# Fitting a helical minibinder to a SnoaL-like protein

A site that mixes aromatic and aliphatic side chains with charged ones poses a chemical problem: a binder must cover the oily surface without stripping water from charges it cannot pair. Here that site belonged to a SnoaL-like domain-containing protein from a Syntrophomonadaceae bacterium, and the binder was a 63-residue minibinder with two helices. Every structure and binding effect described was computed, not measured.

Target sequence: MGNEKRENLIIKLAMNFDNDLESKNLEKLPAYFSDDCQIELLGRTLKGREGIGEWLAWLFDNYDELRFVIINVIVKGNILFEEYAFSAVTSDGTKIQSRQAEVIEFDQCNKIRNLRLYFDRIDFAGNLLQHSVSKQEAATIK

Starting binder: SKEKKAKSLKRVLKILEALYNFAKMFGGKSKDYKPKTEEDKRFLKIIQKVEKLYERVKKELEQ

Each trial applied its edits to the running best, initially the starting binder. Residues belong to the binder unless assigned to the target.

## Trial 1: I15F, F26V, K29W

In helix 1, I15 rested on target S132, while F26 lay among target L41, L42, W58, L117 and F119. Loop residue K29 had no steady partner. Consider I15F, F26V and K29W, which together worsened predicted binding.

No reliable bound arrangement emerged. Valine probably could not fill the space left by the ring, although the other edits may have contributed.

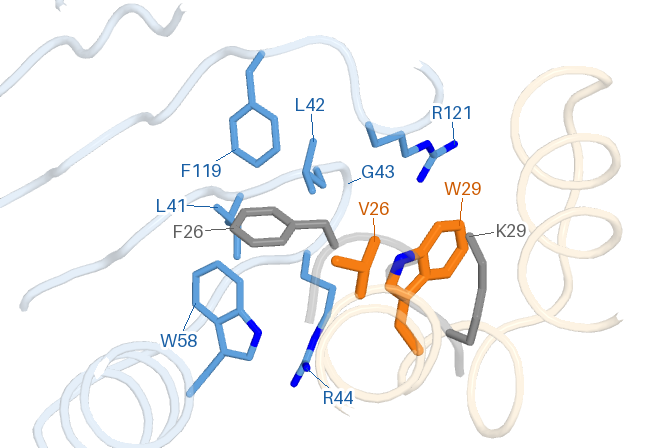
F26V and K29W near target L41, W58 and F119, with old side chains gray, new ones orange and target residues blue. Only one of the repeated predictions is pictured each time, with dashes for its possible hydrogen bonds; the description keeps to bonds found in a majority of the models.

## Trial 2: G27D, F43I

G27 in the loop grazed target R121, and F43 in helix 2 lay against target R121 and I122. The predicted outcome of G27D and F43I for engagement of the target was a loss.

The variant could not be placed with confidence. The loop may have needed glycine's flexibility, or isoleucine may have covered less than the flat ring did.

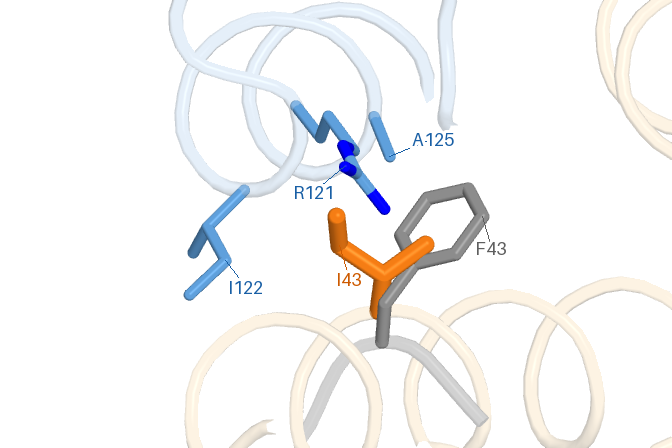
F43I beside target R121, I122 and A125.

## Trial 3: M25S, G27A, L53K

M25 in helix 1 touched target L41, E54 and W58, while G27 and helix 2 residue L53 brushed target R121 and I141, respectively. M25S, G27A and L53K left the design a weaker binder in the model.

Its position was uncertain. Small, polar serine plausibly left hydrophobic surface uncovered, but its effect was not isolated.

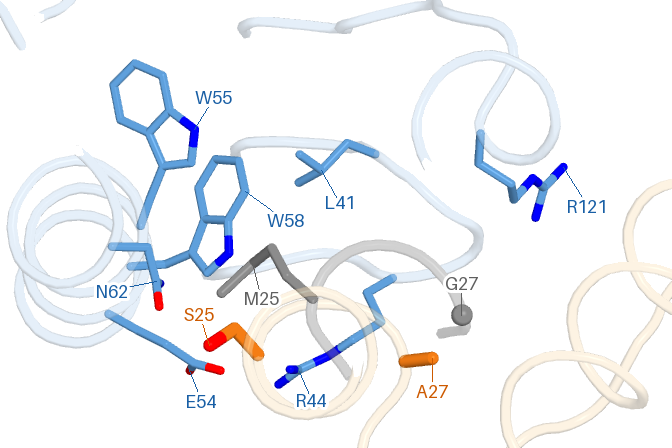
M25S and G27A near target L41, W58 and R121.

## Trial 4: I15L, Y20F, V57T

I15 met target S132, Y20 in helix 1 had no lasting contact, and V57 in helix 2 leaned on target I141. Set against the running best, the I15L, Y20F and V57T variant proved far superior in predicted binding. All three edits were carried forward.

L15 reached target T90, D92, T94, H131 and S132. F20 remained uninvolved, and T57 met target Q136. Elsewhere, L9 gained target A139 and V12 gained target K135 and Q136, while R11 lost contacts, including its salt bridge to target D92. Leucine branches farther from the backbone than isoleucine and may have fitted better, though the credit belonged to the set.

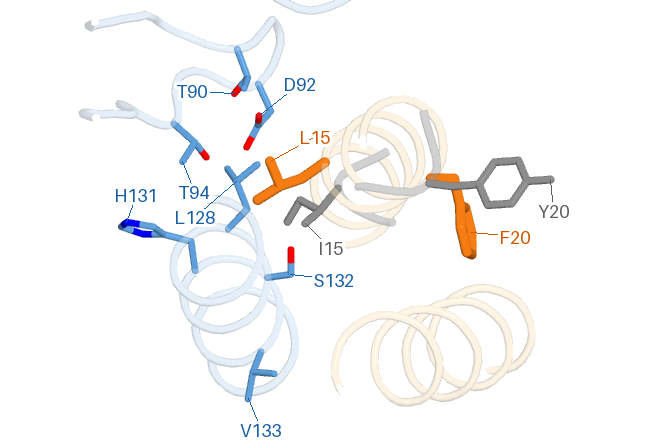
I15L and Y20F, with target T90, D92, H131 and S132.

## Trial 5: L9G, K14N, V50M

In helix 1, L9 sat against target A139 and K14 skimmed target S91. V50 in helix 2 just reached target L129. Modeling suggested that, upon L9G, K14N and V50M, the binder lost much of its affinity.

No dependable complex resulted. Glycine removed a packing side chain and may have loosened the helix, while methionine may have crowded position 50.

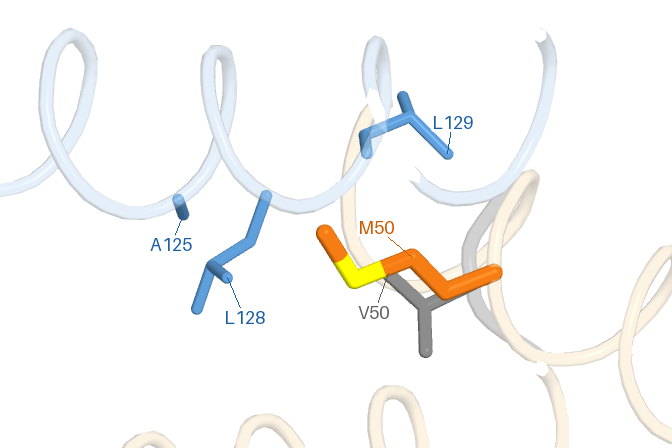
V50M near target A125, L128 and L129.

## Trial 6: M25F, V50A

M25 still lay against target L41, E54 and W58, and V50 at the edge of target L129. All told, the M25F and V50A variant was predicted to bind more strongly, and it became the running best.

F25 kept methionine's partners and added target R44 and W55, while A50 stayed marginal. I46 gained target G126, although L19 lost target A125 and F26 lost target L117. A rigid ring probably suited the neighboring tryptophans, but the smaller residue at 50 may also have helped.

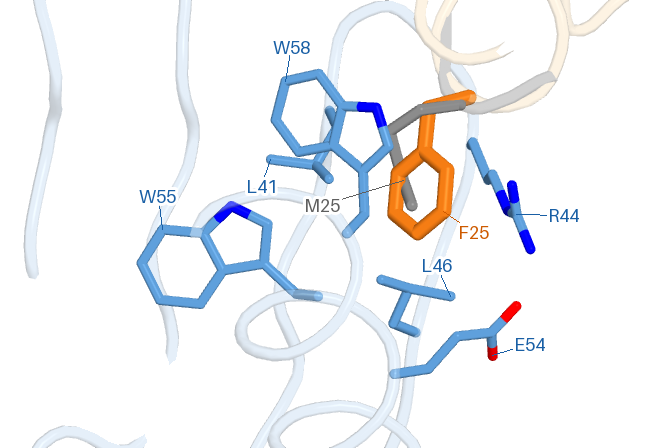
M25F among target L41, R44, E54, W55 and W58.

## Trial 7: K5A, E39K, R56E

K5 in helix 1 touched target T140. In helix 2, E39 contacted target I122 and formed a salt bridge with target R121, while R56 grazed target Q136. Consider K5A, E39K and R56E, which weakened computed binding.

K39 kept only target I122, A5 brushed target A139, and E56 had no steady partner. Placing a positive charge near the target's arginine was a plausible cause.

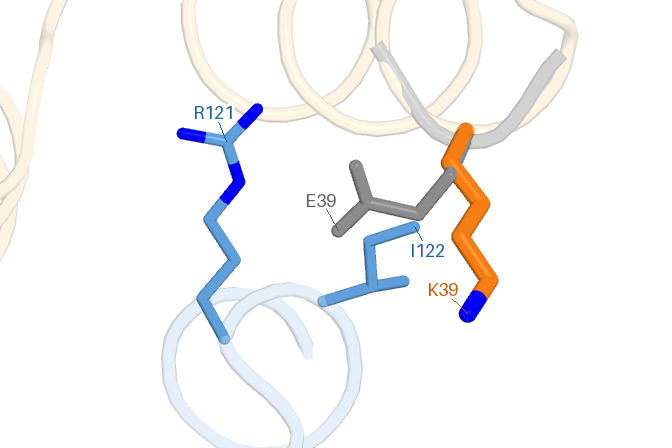
E39K beside target R121 and I122.

## Trial 8: K7E, Y54K

Neither K7 in helix 1 nor Y54 in helix 2 consistently touched the target. The modeled outcome of K7E and Y54K was essentially no change in engagement, so the running best stood.

The new side chains also stayed clear of the interface, which probably explained the tolerance.

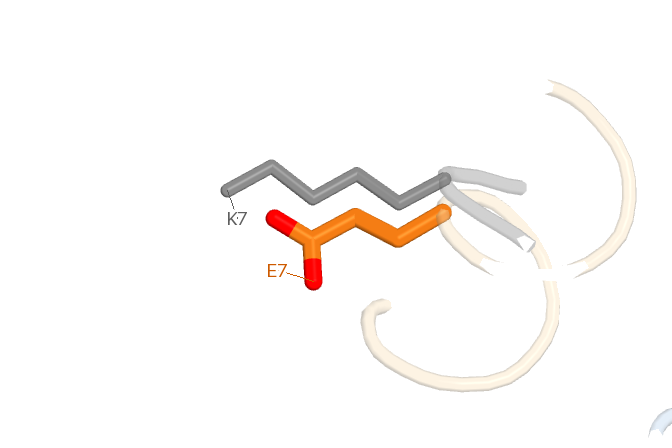
K7E, with no target residue near enough to draw.

## Trial 9: S8A, A18V

In helix 1, S8 and A18 made glancing contact with target A139 and N62, respectively. S8A and A18V left the design about as good a binder by prediction, and were not kept.

A8 settled on target A139, and V18 on target Y63, T90 and L128. R11 gained a hydrogen bond to the backbone of target D92. The added contacts did not explain the unchanged result.

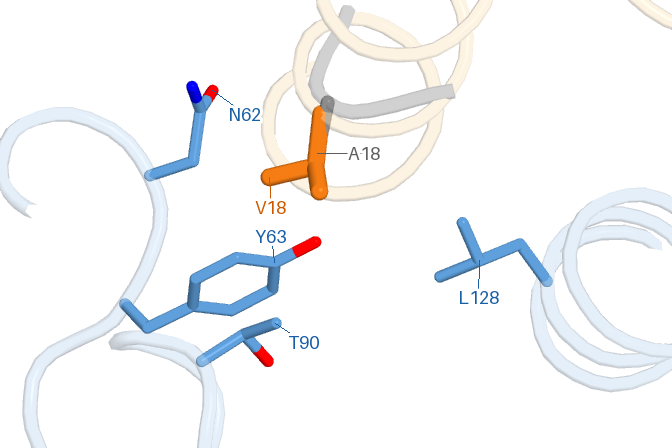
A18V near target N62, Y63, T90 and L128.

## Trial 10: F25Y, F43M

F25 touched target L41, R44, E54, W55 and W58, and F43 covered target R121, I122 and A125. When the F25Y and F43M variant was set against the running best, its predicted binding was inferior.

Y25 retained only target E54 and W58. M43 kept the old partners, but I46 lost target I122 and G126. Tyrosine's hydroxyl may have been hard to accommodate, or methionine may have supported nearby packing less well.

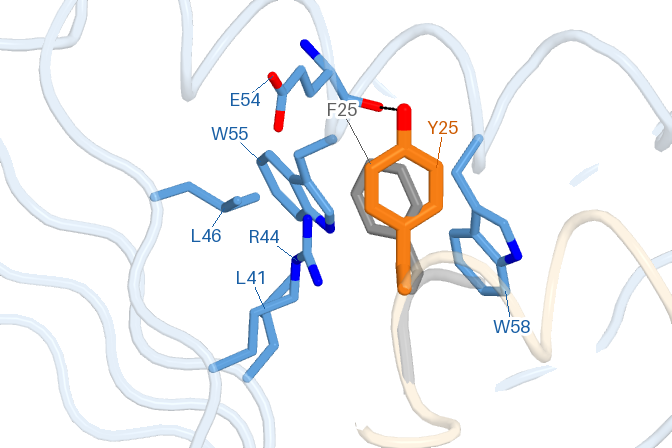
F25Y among target L41, R44, E54, W55 and W58.

## Trial 11: V12N, L19G, E60D

In helix 1, V12 met target K135 and Q136, and L19 met target L128 and L129. E60 in helix 2 hydrogen-bonded to target Q136 and touched target T140. Modeling suggested that V12N, L19G and E60D cost the binder a great deal of affinity.

No convincing placement was found. Losing two hydrophobic side chains from one helical face was the likeliest reason.

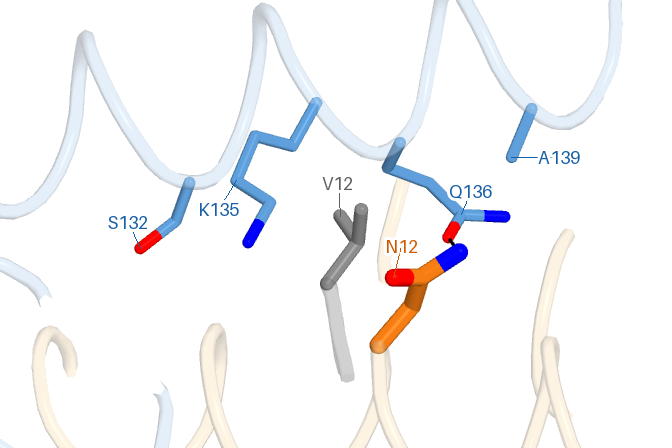
V12N near target S132, K135, Q136 and A139.

## Trial 12: L19H, F25I, F26I

L19 rested on target L128 and L129, while F25 and F26 covered the patch around target L41 and W58. All told, the L19H, F25I and F26I variant was predicted to bind far more weakly.

The binder sat differently. H19 touched target W58 and F124 and hydrogen-bonded to target Y63. I25 kept only target E54 and W58, and I26 had no stable contact. The isoleucines may have been poor substitutes for broad rings, and histidine a poor match for the target's leucines.

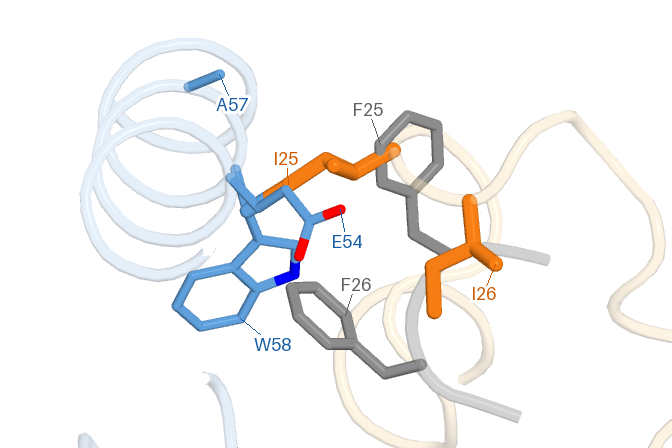
F25I and F26I near target E54, A57 and W58, with the old binder laid onto the new pose.

## Trial 13: K4E, A50G, R56K

K4 in helix 1 had no regular partner, while A50 and R56 skimmed target L129 and Q136, respectively. Consider K4E, A50G and R56K, which left predicted binding about the same and were not adopted.

The replacements remained equally peripheral, suggesting that these side chains contributed little directly.

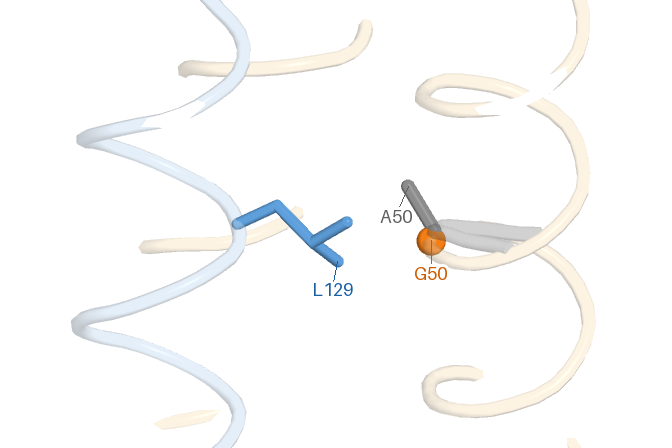
A50G beside target L129.

## Trial 14: E39D, R56K

E39 paired with target R121 and touched target I122, and R56 lay at the fringe of target Q136. The computed outcome of E39D and R56K was no appreciable change, and neither was kept.

K56 stayed marginal, while the shorter D39 held only target I122. The salt bridge thus appeared dispensable, so the loss in trial 7 more likely reflected charge reversal or the accompanying edits.

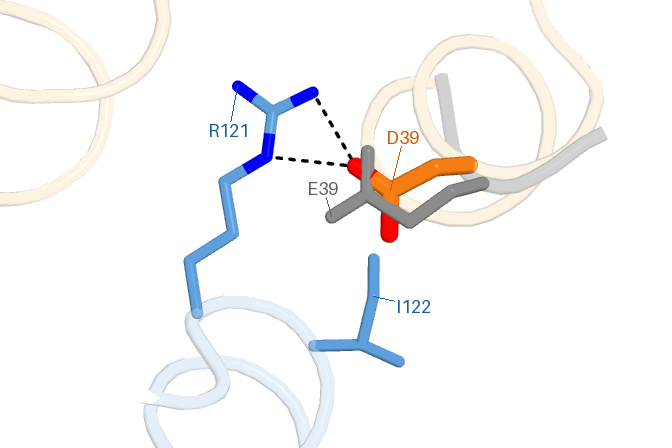
E39D beside target R121 and I122.

## Trial 15: V12E, R42K

V12 nestled against target K135 and Q136, and R42 in helix 2 against target I122. V12E and R42K left the design a much weaker binder in the prediction.

K42 preserved its contact, but E12 touched only target S132. L9 lost target A139, and E60 lost target T140. As with asparagine earlier, a polar group at 12 may have disrupted a fit suited to compact, nonpolar valine.

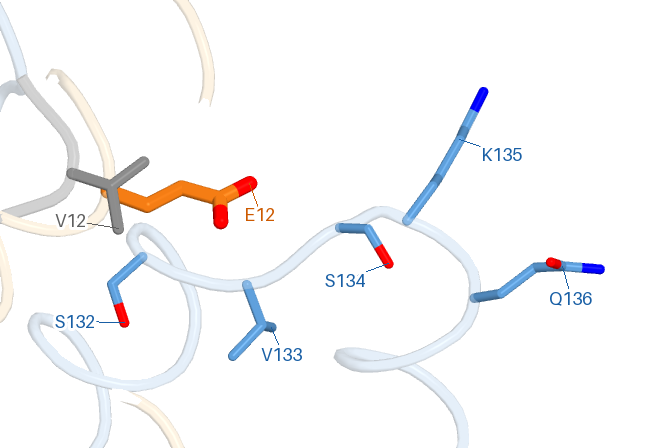
V12E near target S132, K135 and Q136.

## Trial 16: L16Q, I46Y, E60F

L16 in helix 1 touched target S132, I46 in helix 2 covered target I122, A125, G126 and L129, and E60 hydrogen-bonded to target Q136. Against the running best, the L16Q, I46Y and E60F variant was far inferior in modeled binding.

Q16 made only faint contacts, Y46 kept isoleucine's partners, and F60 touched target T140 without the hydrogen bond. Y33 gained a hydrogen bond to target R121, but E39 came near the like charge of target D120. Lost packing and repulsion may both have contributed.

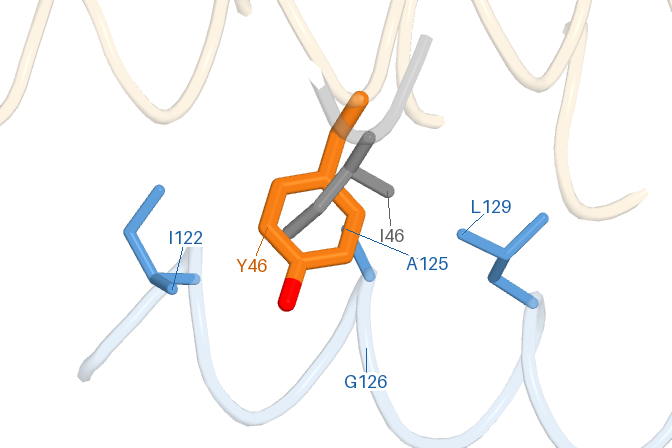
I46Y against target I122, A125, G126 and L129.

## Trial 17: L15H, D40A

L15 lay among target T90, D92, T94, H131, S132 and K135, and D40 in helix 2 formed a salt bridge with target R121. Modeling suggested that, upon L15H and D40A, the binder lost affinity.

H15 kept most neighbors and hydrogen-bonded to target S132, whereas A40 scarcely reached target R121. The missing salt bridge or the cost of burying histidine could have been responsible.

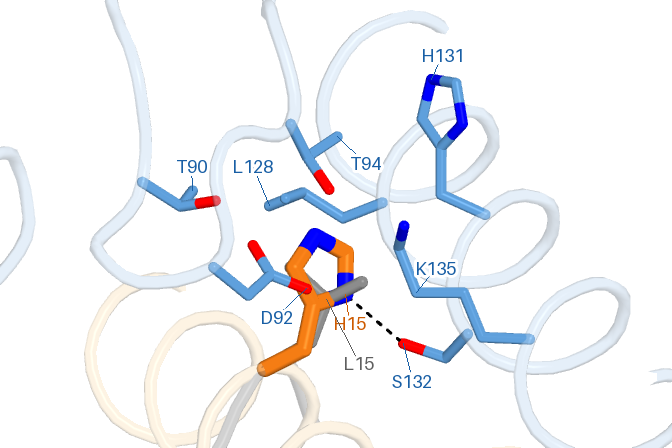
L15H among target T90, D92, H131 and S132.

## Trial 18: F22M, R42I

F22 in helix 1 sat among target W58, F119, R121, F124 and A125, and R42 touched target I122. All told, the F22M and R42I variant was computed to bind more weakly.

Both replacements kept the same partners, so the contacts did not explain the loss. Flexible methionine may have filled the aromatic surroundings less well.

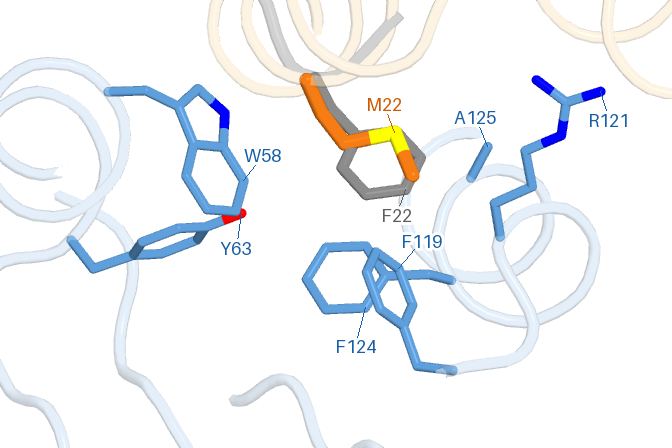
F22M among target W58, F119, R121 and F124.

## Trial 19: S8E, T57V

S8 and T57 lightly touched target A139 and Q136, respectively. Consider S8E and T57V, which left predicted binding essentially alone and were not retained.

Both contacts stayed faint. Tolerance of valine's return suggested that V57T had not driven the gain in trial 4.

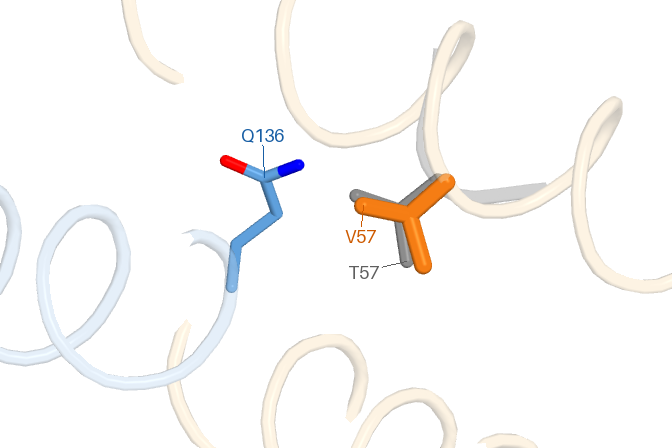
T57V beside target Q136.

## The design with I15L, Y20F, M25F, V50A and V57T

The overall best came from trial 6. It had a confidently modeled interface and was predicted to bind far better than the starting binder.

Final binder: SKEKKAKSLKRVLKLLEALFNFAKFFGGKSKDYKPKTEEDKRFLKIIQKAEKLYERTKKELEQ

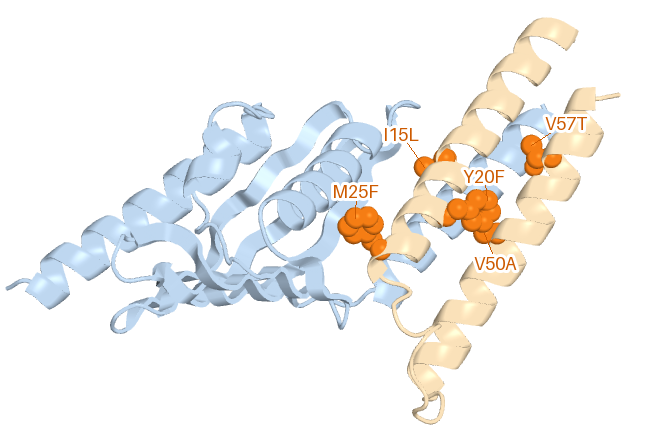
The final complex, with the target pale blue, the binder pale orange and side chains that differ from the start as orange spheres.

## What this target wants from a binder

The predictions favored phenylalanines at binder positions 22, 25 and 26, against the patch formed by target L41, W55, W58, F119 and F124. Along the same helix, they favored aliphatic side chains: L9, V12, L16 and L19 facing the target's stretch from L128 to A139, and L15 between target T90 and H131. On helix 2, the favored design used hydrophobic F43 and I46 to cover target I122 and A125, with acidic residues at 39 and 40 near target R121.

Binder positions 4, 7, 8, 18, 54 and 57 tolerated the changes tried, as did 56 for lysine and 50 for glycine. The predictions disfavored variants that put polar groups on the aliphatic face of helix 1, replaced the interface phenylalanines, or removed negative charge near target R121. Because the edits came in groups, these patterns were better supported than the role of any single edit.